Shaping a nanobody to fit FliW

This site on FliW, a flagellar assembly factor from Eubacteriales, mixes aromatic and aliphatic side chains with glutamates and exposed backbone. A binder has to cover the nonpolar surface while giving partners to the polar groups it takes away from water.

The target sequence is: MDQPVKILFKNGLPGFETLRYFSISRAFAETEFYYLQSNEETEICFLCINPFHYTKHYEFVVPQPIQEELGIQRLEDVAVFNIVTINGQLDQATVNLQAPLVINVPLRKGMQVVLNDPALNIKESLKSLLQGTVGK

The starting nanobody is: QLQLVESGGGLVQPGGSLRLSCEASGSTLSRYYVAWYRQAPGKQRELVAWIDEKGDAIYADSVKGRFTISRDNAKNTVYLQMNSLRPEDTAIYYCAAMKERGGYFLIHWGKGTPVTVSS

Predicted starting complex, target first:
Amino acid sequence: MDQPVKILFKNGLPGFETLRYFSISRAFAETEFYYLQSNEETEICFLCINPFHYTKHYEFVVPQPIQEELGIQRLEDVAVFNIVTINGQLDQATVNLQAPLVINVPLRKGMQVVLNDPALNIKESLKSLLQGTVGK
Amino acid sequence: QLQLVESGGGLVQPGGSLRLSCEASGSTLSRYYVAWYRQAPGKQRELVAWIDEKGDAIYADSVKGRFTISRDNAKNTVYLQMNSLRPEDTAIYYCAAMKERGGYFLIHWGKGTPVTVSS
């Protein structure tokens, strides 16, 4: 990716509220793994995935005030990513399904949205998530 | 601060072998995940191989069976052994080191070492 897509997170991320501009690029070829890298502190990087490529059982409602802040008008303008924590080994990795990154792609605006759904895991097994896309 | 220097690139005939090295200074690699990426002219940078702190590795399908990533923590170095090289392996190869910090990574890139596979 010669020119990474730059996204404004106006409120930053929890714990990184002063980091507002991020670049997103594909981390692993032929997968939906991405680096979300801070433009302000370029050593700071998040590994994330697009969950909808791997499972169709992940659903949530973006709260209306957040939809308005991001300028979301159409569902096809929205990209969703979830942060991955490797925990020392990739086969022990977890995905935070409670706090998706929601991005309005045309406007290049993003926000981490904290959901209040008790059925969603903060530390969902990455292995289990990827197996959910078997056969589809 | 962590500094990465790649070496071992060069010109090689198809079917040949090269061993790339990624030597770190300023900090130890033992607590880092390390990856080799490559970028051919006009193409996106792509993962070649990735190794975790314990030495377990993941490979891109295009290199599986031909390339081996390994680490030598005593020498603060990660290697990429590239066998059975093909013209499509021609690229600049980059070392990247990532240290996990509770939900994010500190990532450092090397400057790259060129590999040309040509007869």

All structures and effects on binding here are computed, not measured. Numbering is sequential along each chain and follows no antibody scheme, and residues belong to the nanobody unless marked as the target's.

At the start, CDR3 pairs backbone to backbone with the target, F105 with target C45 and I107 with target E43, while Y104 lies against target F16, I44 and F46. E100, and Y33 in CDR1, hold the target loop around I86 and G88. Each variant is built on and compared with the best design so far, called the reference.

Y104H/I107L ranks lower than the starting design. No reliable placement on the target emerges, so individual contacts cannot be followed. The smaller, more polar histidine may cover target F16, I44 and F46 less well than tyrosine, but that change is not isolated.

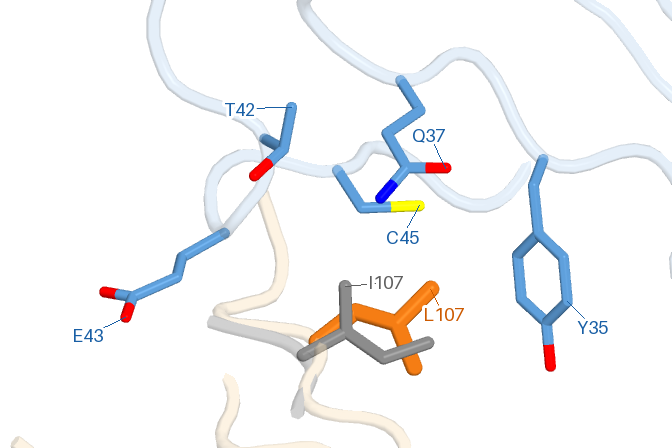
I107L near target Y35, E43 and C45, with the old side chain gray, the new one orange and target residues blue. These views use one predicted model apiece and draw its polar contacts as dashes; the description keeps to bonds found in a majority of the models.

Y33N/M98A is a poorer predicted binder, and its position on the target is also uncertain. Y33 had rested on target I86 and G88 and hydrogen-bonded to the latter's backbone, while M98 touched target Y35. Shortening both side chains probably gives up packing.

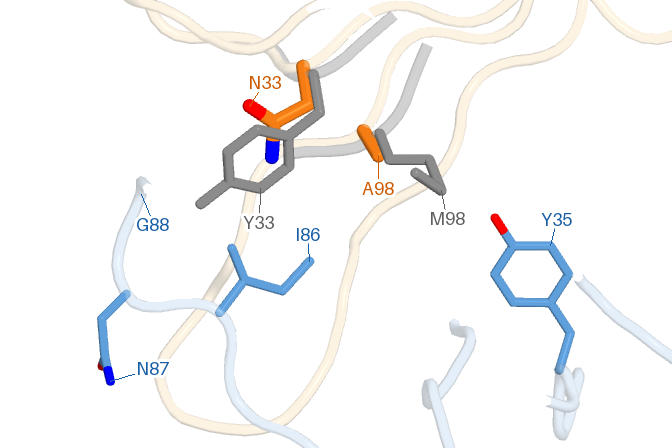
Y33N and M98A with target Y35, I86, N87 and G88.

E53L is predicted to strengthen binding greatly and becomes the reference. In CDR2, the glutamate only grazed target G88, whereas leucine settles against it and their backbones form a hydrogen bond. Nearby, D52 gains contact with target Q89 and a hydrogen bond to the backbone of target L90, and K54 hydrogen-bonds to target Q89. A carboxylate is costly to strip of water, so replacing it plausibly lets the two loops close together.

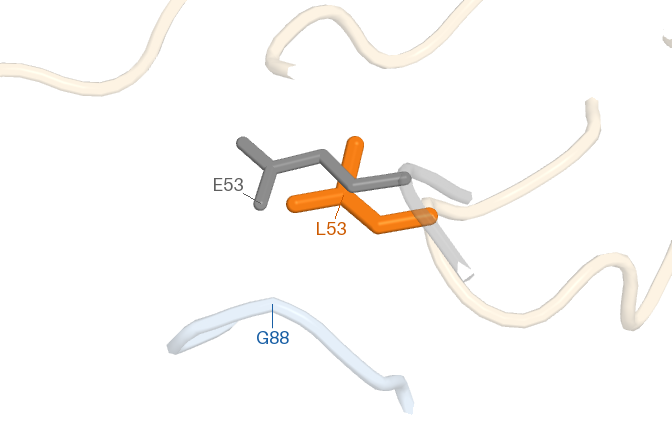
E53L beside target G88.

G103N/L106R/I107L, all in CDR3, comes out ahead in the prediction and is carried forward. R106 keeps the leucine's contact with target E43 and adds a salt bridge to it. Position 103 still only brushes the target, and L107 retains the backbone bond to target E43 while losing touch with target C45. The charge pair is an attractive explanation, although the three changes share the credit.

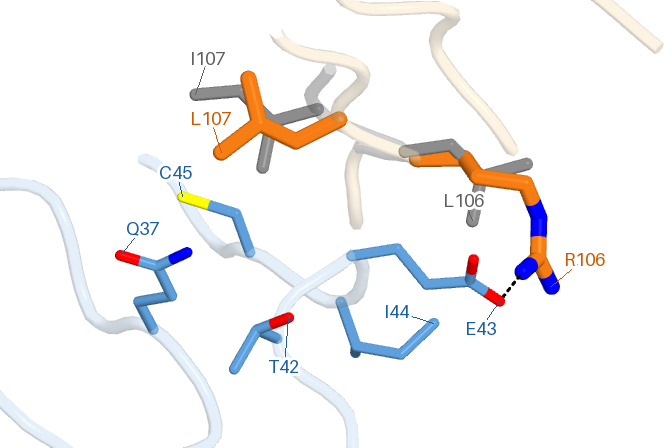
I107L and L106R near target E43, I44 and C45.

Y33Q/D56G/I58V is expected to be a weaker binder than the reference. Glutamine still reaches target I86 but loses both the packing and the hydrogen bond at target G88. In CDR2, the shorter V58 keeps target L90 and lets go of target F28, while G56 makes only glancing contact. Either loss could contribute.

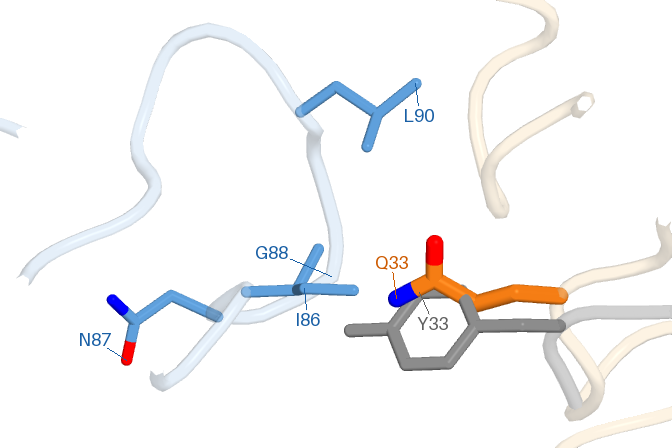
Y33Q with target I86, N87, G88 and L90.

Y33Q alone ranks far lower. The glutamine merely skims the target loop, and a new hydrogen bond from E100 to the backbone of target G88 does not compensate. A flexible amide apparently cannot replace a ring that both covers the loop and positions a hydroxyl. The contacts do not explain why the preceding triple change suffers less.

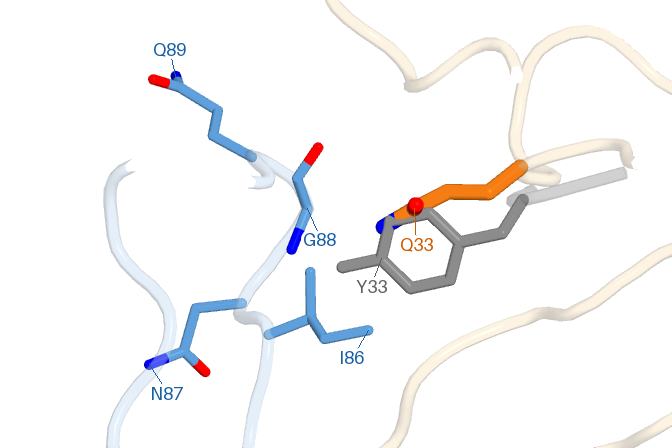
Y33Q with target I86, N87, G88 and Q89.

L29I/M98L leaves predicted binding about the same, so the reference stays. Position 29 in CDR1 has no lasting contact with the target in either form. L98 gives up the methionine's contact with target Y35, which suggests that this contact contributes little.

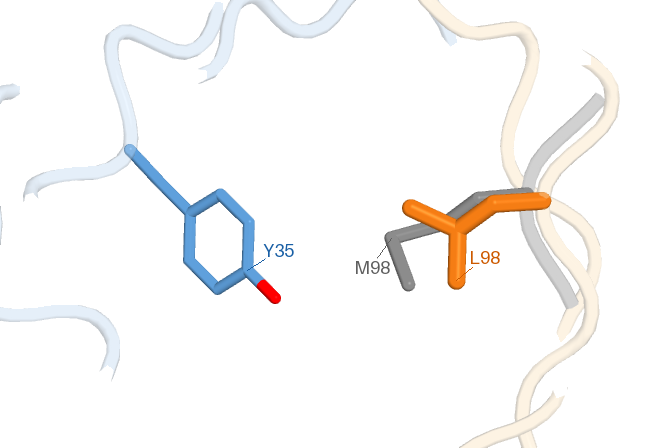
M98L beside target Y35.

M98F ranks level with the reference and is not kept. Phenylalanine meets target Y35 as methionine did, and an aromatic ring seems to offer no advantage here.

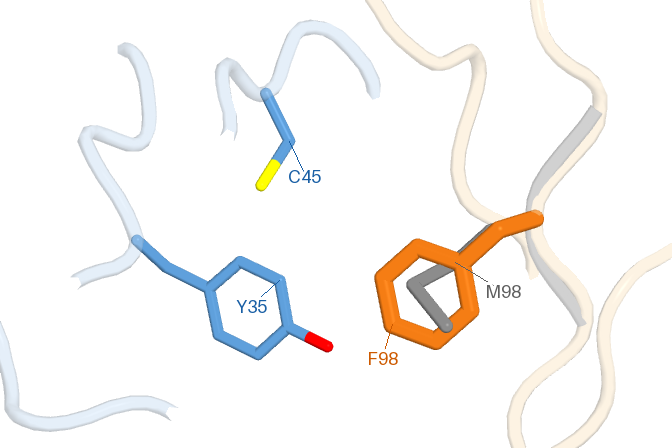
M98F near target Y35 and C45.

With Y104F/F105W, the prediction is essentially unchanged, and the reference stands. F104 covers the same target F16, I44 and F46, suggesting that the ring matters more than the hydroxyl. W105 keeps the backbone bond to target C45 and the contact with target L47, but trades packing against target F46 and I86 for target Y35 and C45. Meanwhile K54 exchanges its hydrogen bond to target Q89 for a salt bridge to target D91. Gains and losses may cancel.

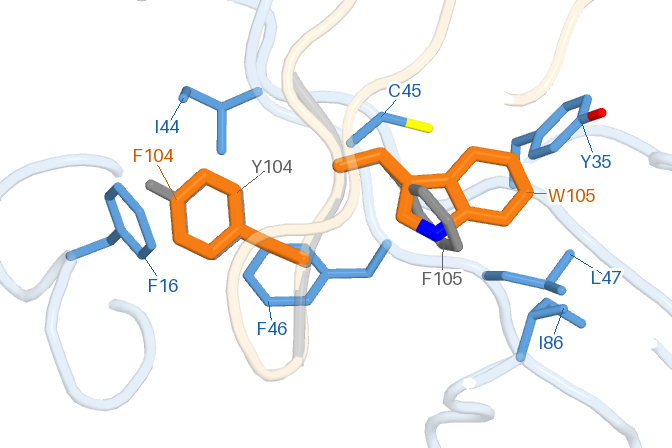
F105W and Y104F among target F16, Y35, I44, F46 and L47.

Y33H/N103V/F105I is a far poorer predicted binder. Histidine stays against target I86 and G88 but lacks the tyrosine's hydrogen bond. I105 keeps its backbone bond while leaving target F46, L47 and I86 for target Y35 and C45, and V103 finds target F16. The whole nanobody shifts, and L53 loses its backbone bond to target G88. The damage cannot be assigned to one change.

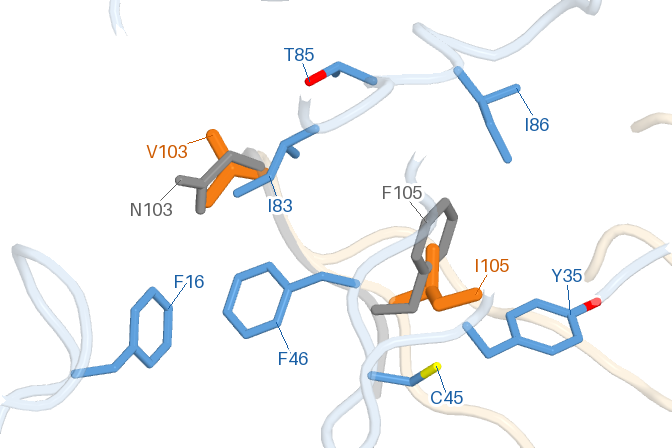
F105I and N103V near target F16, Y35, C45 and F46.

D56G/R101Y ranks higher and becomes the reference. Neither position, in CDR2 and CDR3 respectively, touches the target consistently before or after. Elsewhere, R106 moves its packing from target E43 to target I44 while keeping the salt bridge, and K54 loses its hydrogen bond to target Q89. These contacts do not account for the gain, though an effect on loop shape is possible.

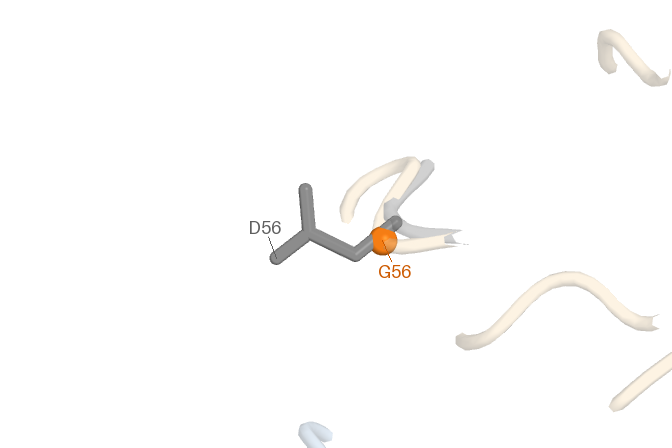
D56G, with no target residue close enough to be drawn.

W50A is predicted to weaken binding. This CDR2 tryptophan spans target F28, I86 and L90, and alanine holds none of them. The broad indole probably fills a hydrophobic space that a methyl group cannot.

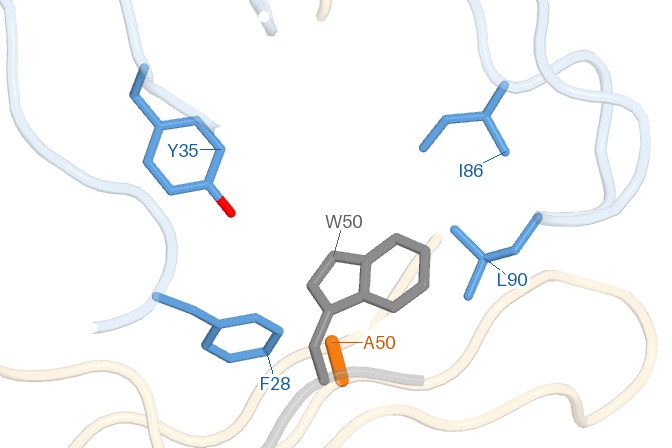
W50A with target F28, Y35, I86 and L90.

Y33Q/M98F/N103S comes out far behind in the prediction. Here glutamine touches target I86 and G88, but the tyrosine's hydrogen bond is missing. F98 loses contact with target Y35, and position 103 remains peripheral. The earlier single changes make Y33Q the likeliest cause.

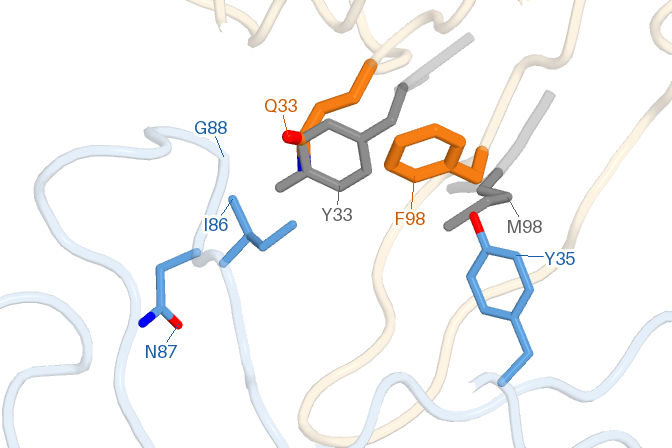
Y33Q and M98F near target Y35, I86 and G88.

N103T/R106H ranks lower than the reference. Threonine, like asparagine, hardly engages the target. H106 lies against target E43 but loses the salt bridge and the contact with target I44. Histidine is shorter than arginine and mostly uncharged at neutral pH, so the result fits a useful charge pair, though it does not isolate one.

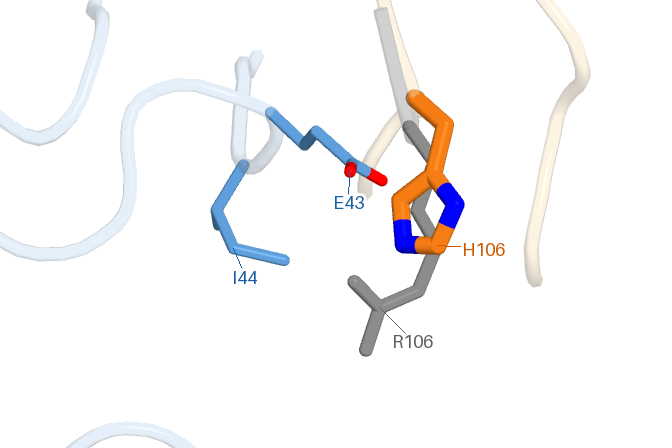
R106H beside target E43 and I44.

Y33S is expected to be a weaker binder. Serine keeps none of the tyrosine's contacts with target I86 and G88, presumably because it is too short, and E100 again picks up a bond to that backbone without making good the loss. Why serine costs less than glutamine alone is unclear from the contacts.

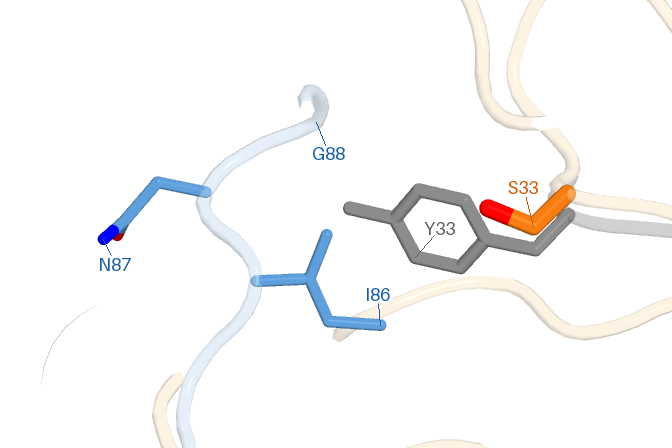
Y33S with target I86, N87 and G88.

The best design overall carries E53L/D56G/R101Y/G103N/L106R/I107L. It is a far better predicted binder than the start, and its interface is modelled with confidence.

Its sequence is: QLQLVESGGGLVQPGGSLRLSCEASGSTLSRYYVAWYRQAPGKQRELVAWIDLKGGAIYADSVKGRFTISRDNAKNTVYLQMNSLRPEDTAIYYCAAMKEYGNYFRLHWGKGTPVTVSS

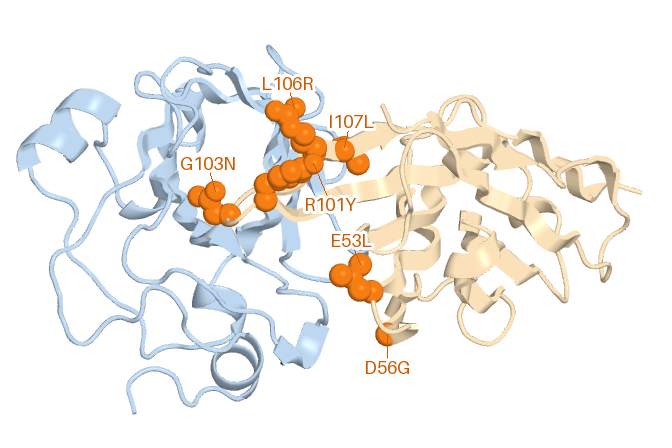
The final complex, with the target pale blue, the nanobody pale orange and side chains that differ from the start as orange spheres.

The predictions favor a binder that grips the target loop from I86 to L90 through both packing and hydrogen bonds to its backbone. That means tyrosine at 33 and a nonpolar leucine in place of glutamate at 53, supported by D52 and E100. They also favor broad hydrophobic cover, with tryptophan at 50 over target F28, I86 and L90, and aromatic rings at 104 and 105, where phenylalanine and tryptophan are tolerated together. CDR3 pairs its backbone with target C45 and E43, and arginine at 106 appears to suit that glutamate.

Position 98 accepts several large hydrophobic residues, and G56 with Y101 is favored as a pair without steady contact. The changes to avoid, on these predictions, are replacing Y33, shrinking W50 and restoring the acid at 53. On weaker evidence from combined changes, so are histidine at 104, isoleucine at 105 and loss of the positive charge at 106.